Interviewer: The target is a bacterial DUF960 domain-containing protein: MEQTSRSLFPLVNIWLDETPTSFTHAFLERLDYEWMIEIVNPYPIPIMETKEFILNISIEQADGMTFSSIPIESYNIEVGNEFTIYRFHMYPPA

The starting nanobody is: EVQLVESGGGLVQAGGSLRLSCAASGFISDDDLMGWYRQAPGKQRVVVASIFGRDYTEYPDSVKGRFTISRDNAKNTVYLQMNSLKPEDTAVYYCAKLRPFEEGFLHWGQGTQVTVSS

In silico complex, binder last:
């Protein structure tokens, strides 16, 4: 089986708008012009009556590297039978 | 399309061991996360072990030190070694493949029953 050379990083800690978020699995993919984060079963989601969107994400990679308060450009939600998946898109941090 | 077949479940007394196997019909690459999940009656399916790439593994505290996931890429097979089994480990165990960032990324096997008697 071929092996890819993608910049794909398992995540061990996530904060959505400063809220610590549990999850089943989470990954960061680093592309030259875009970072993407996929989170399976994130909880809790910091959405409330006066706040409709998640605005920032902080992460810790399995290798210990951290990035704080990355602005989220967009995200989508896929709801499946056993898992709910959030996929976030952002510009690479400076 | 990947098909996954779990085997190795059964009835075992508390303190015993079982080894589960998950045979995949398709290729499994280093970009795939392979995992073992379990579902007890009336509960949601939860992760008990995962392996990403060659040797990045994760376990919840409830099984850490007792369960070990491994893979044999030459055989397209993933294993779960379960030691020091407890009655609360009783569940149907499922193998799954996840390719991060792909639509429809979870593929499940049929499951294999593990029953731990006290």
């Amino acid at each position: 089986m071929e092996q890819t050379s993608r910049s794909l990083f398992p995540l061990v800690n996530i904060w959505l708008d400063e809220t610590p978020t549990s999850f089943t699995h989470a990954f960061l993919e680093r592309l030259d012009y875009e970072w993407m984060i996929e989170i399976v079963n994130p909880y809790p989601i910091p959405i409330m009556e006066t706040k409709e969107f998640i605005l920032n994400i902080s992460i810790e990679q399995a290798d210990g590297m951290t990035f704080s308060s990355i602005p989220i450009e967009s995200y989508n939600i896929e709801v499946g039978n056993e898992f709910t998946i959030y996929r976030f898109h952002m510009y690479p941090p400076a | 399309e990947v098909q996954l077949v779990e085997s190795g479940g059964g009835l075992v007394q508390a303190g015993g061991s079982l080894r589960l196997s998950c045979a995949a019909s398709g290729f499994i690459s280093d970009d795939d996360l392979m995992g073992w999940y379990r579902q007890a009656p009336g509960k949601q399916r939860v992760v008990v072990a995962s392996i990403f790439g060659r040797d990045y593994t994760e376990y919840p505290d409830s099984v850490k030190g007792r369960f070990t996931i491994s893979r044999d890429n030459a055989k397209n097979t993933v294993y779960l070694q379960m030691n020091s089994l407890k009655p609360e480990d009783t569940a149907v165990y499922y193998c799954a493949k996840l390719r991060p960032f792909e639509e429809g990324f979870l593929h499940w096997g049929q499951g294999t029953q593990v029953t731990v008697s006290s």

Designer: Every structure and effect discussed here is a computational prediction, with no experiment to confirm it.

Interviewer: With each chain numbered sequentially, the first candidate is L98S+E102F, in the binder's CDR3. What happens?

Designer: L98 sits loosely against target H25, F27, E38 and V40, while E102 grazes target E38 and R87. The pair underperforms the starting design in silico. S98 makes no lasting contact, and F102 stays as peripheral as the glutamate. Shortening residue 98 may leave a gap, though either substitution could be responsible.

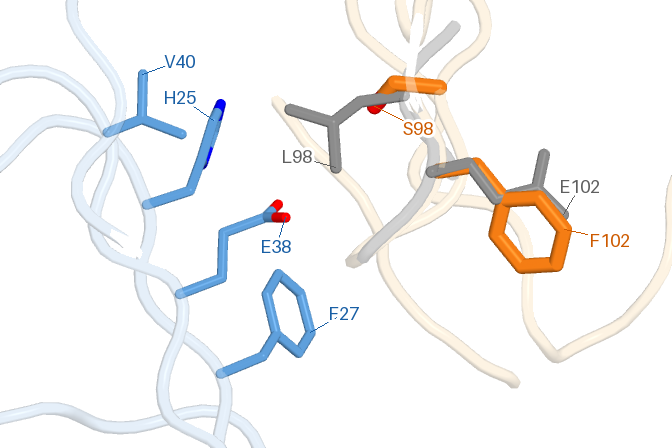
L98S+E102F, with old side chains in gray, new ones in orange, and target H25, F27, E38 and V40 in blue. Only one of the repeated predictions is pictured each time, with dashes for its possible hydrogen bonds; the description keeps to bonds found in a majority of the models.

Interviewer: What about S29M+F105L?

Designer: S29 in CDR1 only brushes target E2, and F105 in CDR3 rests on target I85. Predicted affinity is far lower. The nanobody can no longer be placed reliably on the target, so there are no new contacts to interpret, and the two effects can't be separated.

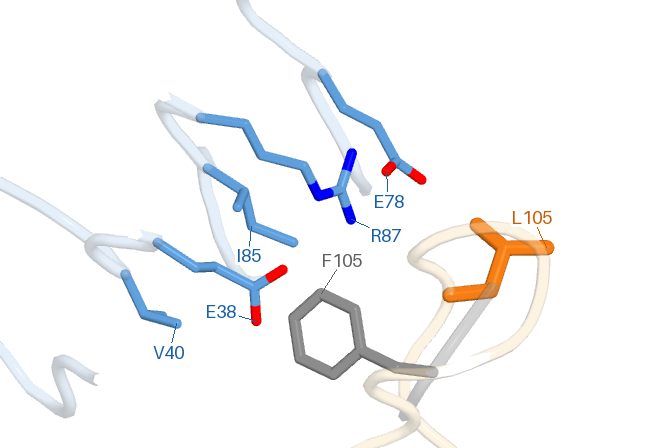
F105L, overlaid on the baseline pose, near target E38, V40, I85 and R87.

Interviewer: How does F27L in the binder's CDR1 fare?

Designer: The binder's F27 has no consistent contact with the target, and predicted affinity is essentially unchanged. Leucine finds no partner either, which suggests this position contributes little to the interface. The baseline keeps its phenylalanine.

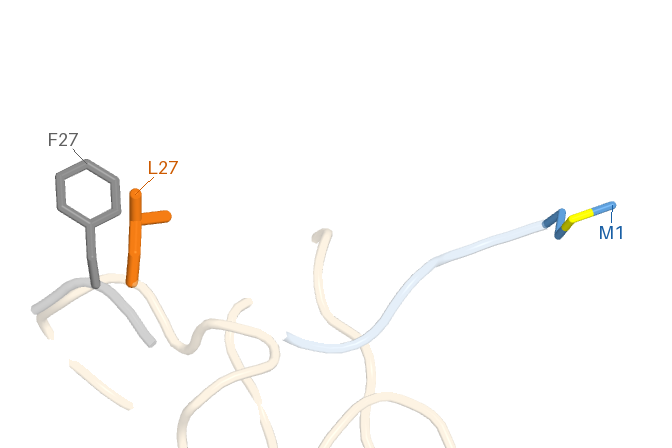
The binder's F27L, shown with target M1.

Interviewer: And F101L in CDR3?

Designer: F101 nestles among target L8, F27, L28, E29, M36, I37 and E38, with a backbone hydrogen bond to E38. With leucine, the nanobody is predicted to bind far more weakly, and no dependable pose emerges. Leucine is hydrophobic too, but probably can't cover these strands as a broad, flat ring does.

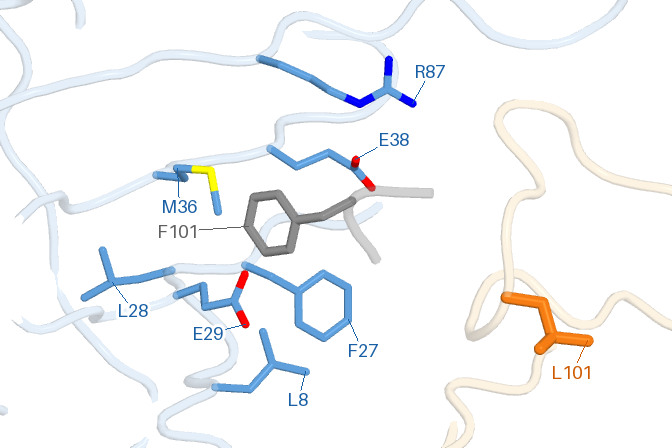
F101L, overlaid on the baseline pose, among target L8, F27, M36 and E38.

Interviewer: What does S29H+F101I do?

Designer: It replaces that same ring, along with the serine that skims target E2. The predicted effect is strongly negative, and the binding geometry becomes uncertain. Losing the ring is a plausible cause, given the leucine result, but the histidine may contribute.

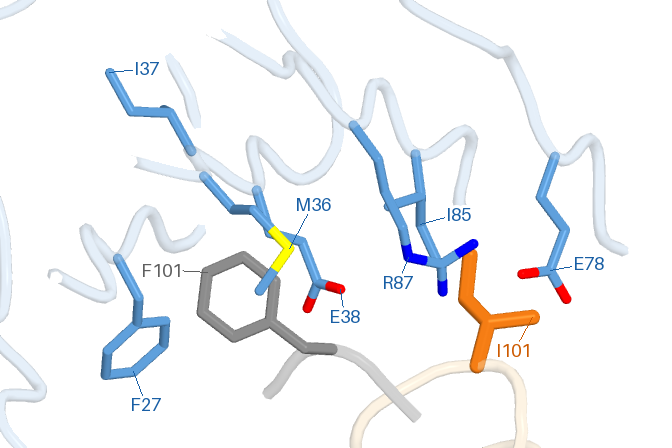
F101I, overlaid on the baseline pose, near target F27, M36, I37 and E38.

Interviewer: What about the neighboring substitution, P100Y?

Designer: P100 lies against target L8 and F27. This candidate underperforms by a wide margin in silico and has no well-defined placement. Proline is compact and restricts the backbone, so it may position the binder's F101, whereas tyrosine could crowd the site or loosen the loop.

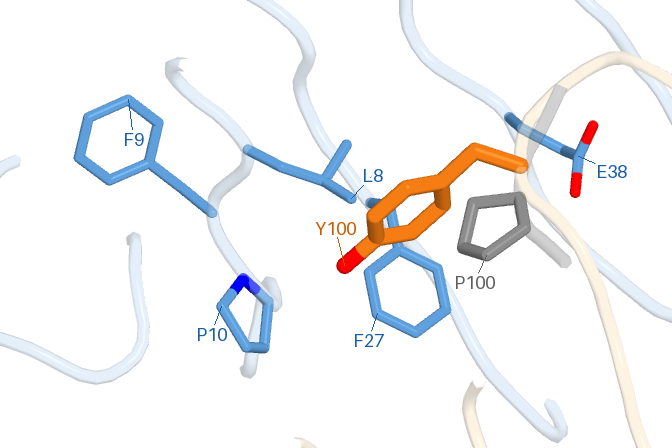
P100Y, overlaid on the baseline pose, near target L8, P10 and F27.

Interviewer: How does Y56I+L106F compare?

Designer: Y56 in CDR2 leans on target P10 and A62, and L106 in CDR3 meets target F83. Predicted affinity is much lower, with no trustworthy arrangement of the complex. Both replacements are hydrophobic, so shape may matter at one or both sites.

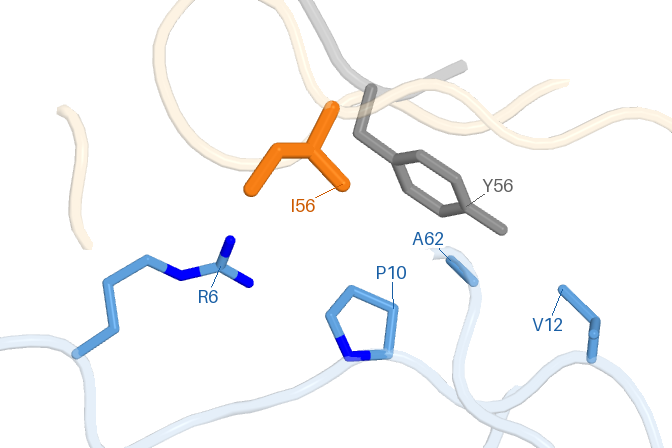
Y56I beside target P10, V12 and A62.

Interviewer: And L33S in CDR1?

Designer: L33 covers the rings of target H25 and F27. The serine version is predicted to bind much more weakly, and its contacts can't be assigned. A small polar side chain presumably leaves those rings without their hydrophobic partner.

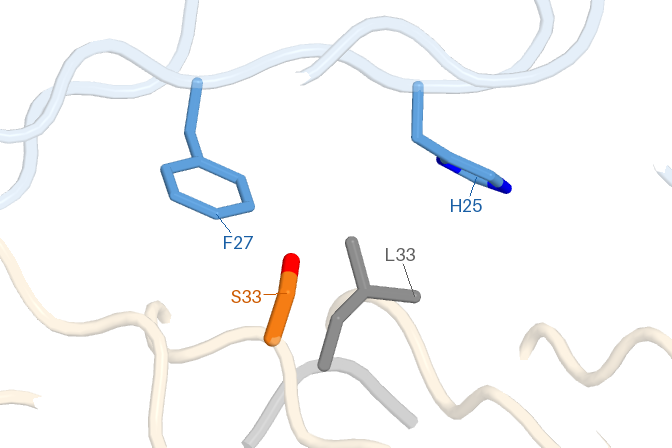
L33S beside target H25 and F27.

Interviewer: What comes of G104S+L106D?

Designer: In CDR3, G104 just reaches target E78, while L106 sits against target F83. The predicted effect is large and negative, and the pose is unresolved. Aspartate seems a poor partner for a phenyl ring, though losing glycine's backbone freedom could also matter.

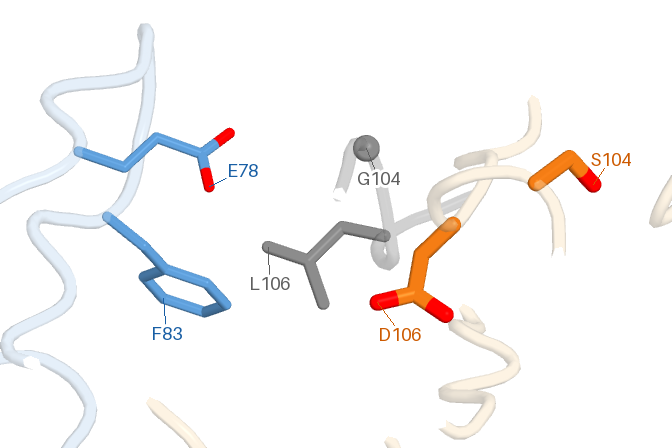
G104S+L106D, overlaid on the baseline pose, with target E78 and F83.

Interviewer: What about E103P+F105Q?

Designer: E103 in CDR3 lightly touches target E78 and R87, and F105 contacts target I85. This candidate outperforms the starting design in silico and becomes the baseline. P103 keeps the same faint contacts and Q105 has no stable partner, but the binder's G104 gains a backbone hydrogen bond to target E78. The benefit may come from loop shape, although this comparison can't credit either substitution alone.

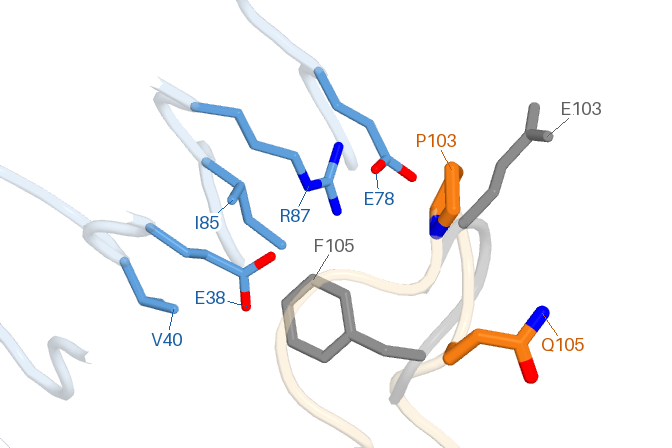
E103P+F105Q with target E78, I85 and R87.

Interviewer: On that baseline, what does F101M do?

Designer: It removes the ring lodged among target L8, F27, M36 and their neighbors. Predicted affinity is far lower, and no convincing pose remains. Methionine is long and nonpolar, but its flexible chain is probably a poor stand-in for a rigid aromatic face.

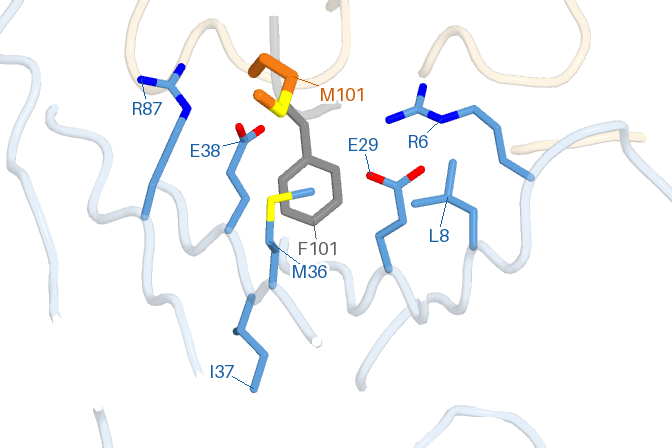
F101M, overlaid on the baseline pose, near target L8, E29, M36 and E38.

Interviewer: And R99Y?

Designer: R99 in CDR3 has only a glancing contact with target R6. The candidate underperforms severely in silico, leaving its position on the target unclear. The contacts don't explain this, though arginine might support the loop's own structure.

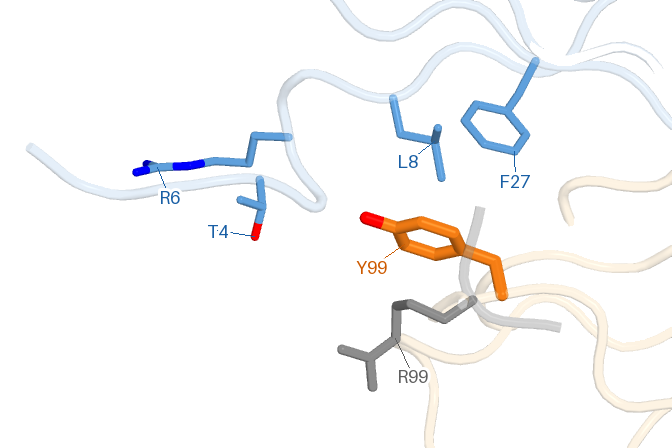
R99Y with target T4, R6, L8 and F27.

Interviewer: How does D30E fare?

Designer: D30 in CDR1 presses against target E2, bringing like charges together. The predicted effect is about neutral, so D30 stays. E30 has no persistent contact, while the binder's R99 now lies close to target R6. One repulsion may simply be traded for another.

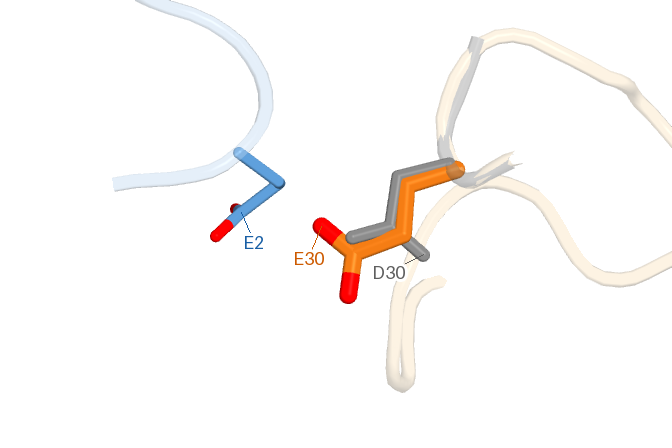
D30E with target E2.

Interviewer: What happens with S50N?

Designer: S50 in CDR2 sits at the edge of contact with target H25. With asparagine, the nanobody is predicted to bind far more weakly and lacks a settled pose. So faint a contact explains little, but there may be no room for a larger side chain.

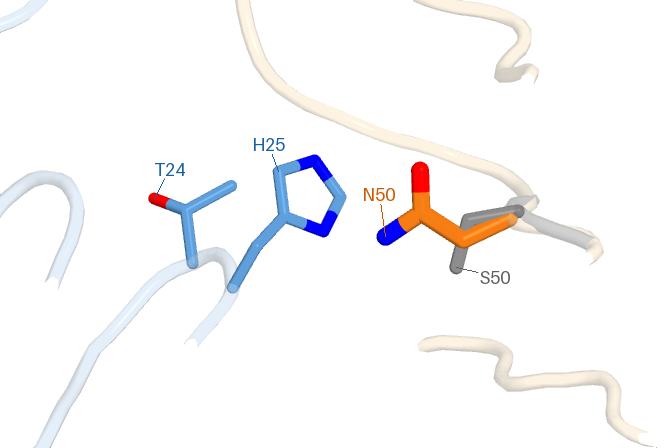
S50N, overlaid on the baseline pose, near target T24 and H25.

Interviewer: What about P103E, which restores the original residue?

Designer: P103 only skims target E78 and R87. Restoring glutamate has a strongly negative predicted effect, and the complex becomes poorly defined. This isolates the proline as important, at least alongside Q105. Since it touches so little, it probably acts by constraining CDR3.

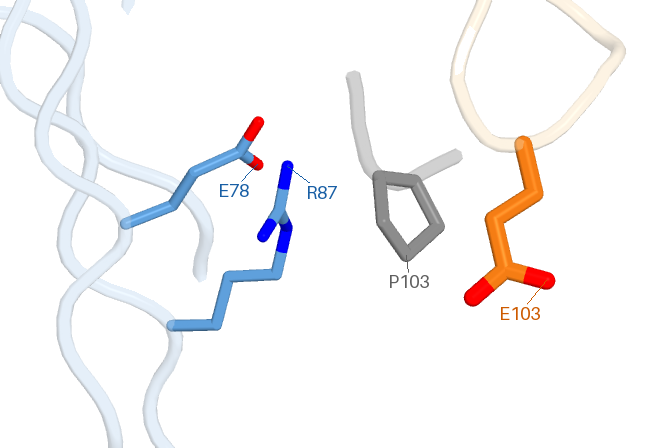
P103E, overlaid on the baseline pose, with target E78 and R87.

Interviewer: And L98Y?

Designer: L98 makes only marginal contact with target H25, F27, E38 and V40. Predicted affinity is higher with tyrosine, which joins the baseline. Y98 fits against target H25, F27, V40 and F83 and hydrogen bonds to E38, although the bond from the binder's G104 to target E78 disappears. The ring likely fills space that leucine leaves open, while the hydroxyl suits a carboxylate. That also fits the earlier result for the pair containing L98S.

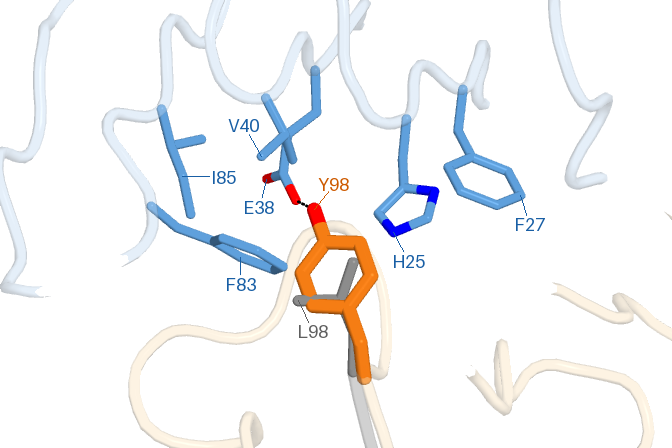
L98Y among target H25, F27, E38, V40 and F83.

Interviewer: What does Q105G do?

Designer: Q105 has no regular partner on the target. The glycine version is predicted to bind more tightly and is carried forward. G105 has no partner either, and the binder's Y98 loses its contact with target F83, so the contacts don't account for the gain. Glycine may let the loop turn with less strain.

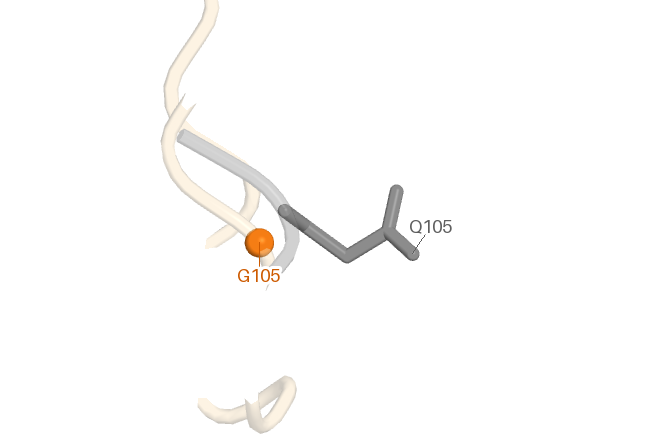
Q105G, with no target residue near enough to be drawn.

Interviewer: How does F101W compare?

Designer: F101 still occupies its site between target L8, F27 to E29, and M36 to E38. Tryptophan underperforms greatly in silico. It keeps target M36, I37 and E38, including the backbone hydrogen bond, but exchanges the rest for R87 and H89. The binder's R45 also loses its packing and salt bridge with target E82. The larger ring apparently doesn't fit the original site and may shift the nanobody.

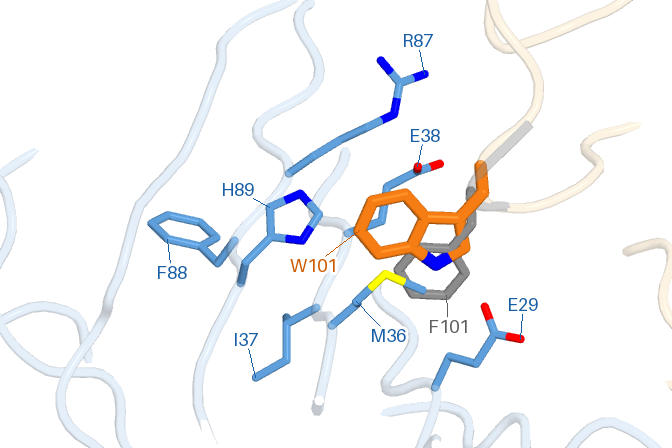
F101W with target M36, I37, E38, R87 and H89.

Interviewer: And F101Y?

Designer: This adds a hydroxyl to the ring seated against target L8, F27, M36 and the adjoining strand residues. Predicted affinity is much lower. Y101 loses target L28 and I37, yet keeps the other contacts and adds hydrogen bonds to the backbone of target F27, E29, M36 and E38. The contacts alone don't explain so large a drop. Perhaps burying the hydroxyl costs more than those bonds repay.

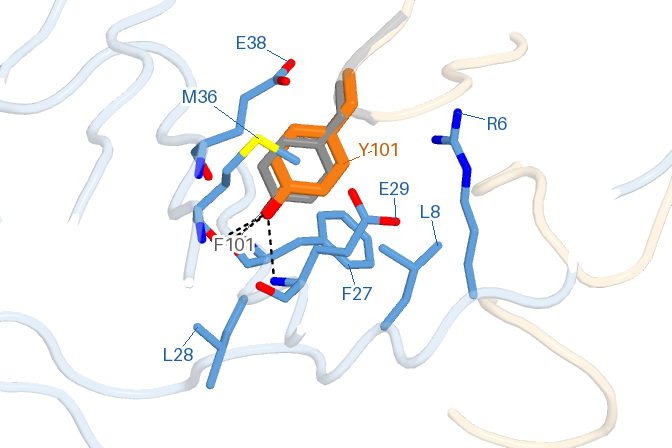
F101Y among target L8, F27, E29, M36 and E38.

Interviewer: Which design comes out best overall?

Designer: The one carrying L98Y+E103P+F105G, all in CDR3. It is predicted to bind far more tightly than the starting nanobody, with a confidently modelled interface. Its sequence is: EVQLVESGGGLVQAGGSLRLSCAASGFISDDDLMGWYRQAPGKQRVVVASIFGRDYTEYPDSVKGRFTISRDNAKNTVYLQMNSLKPEDTAVYYCAKYRPFEPGGLHWGQGTQVTVSS

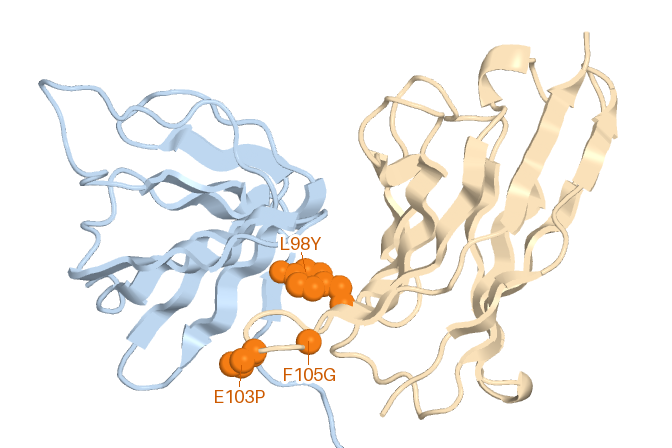
The whole final complex, with the target in pale blue, the binder in pale orange and L98Y+E103P+F105G as orange spheres.

Interviewer: What does this target want from a binder?

Designer: The predictions favor closely fitted hydrophobic and aromatic side chains across the target's strands. Binder position 101 calls for phenylalanine, against target L8, F27 and M36. Position 98 does best with tyrosine, which combines ring packing with a hydrogen bond to target E38. Leucine at 33 and proline at 100 add nonpolar cover for target F27.

Around that center, the binder's F52 and Y56 meet target P10, and its L106 meets target F83. The framework takes part too, although no candidate varies it: Y37 hydrogen bonds to target H25, R45 pairs with target E82, V47 touches target T24, and W108 lies against target E82 and F83.

The predictions also favor proline at binder position 103 and glycine at 105, probably for loop shape. They argue against aliphatic, larger or hydroxyl-bearing replacements for the binder's F101, a small polar residue at 33, and a bulky one at 100. They also favor keeping the binder's S50 and R99, since a residue that hardly touches the target is not necessarily free to change.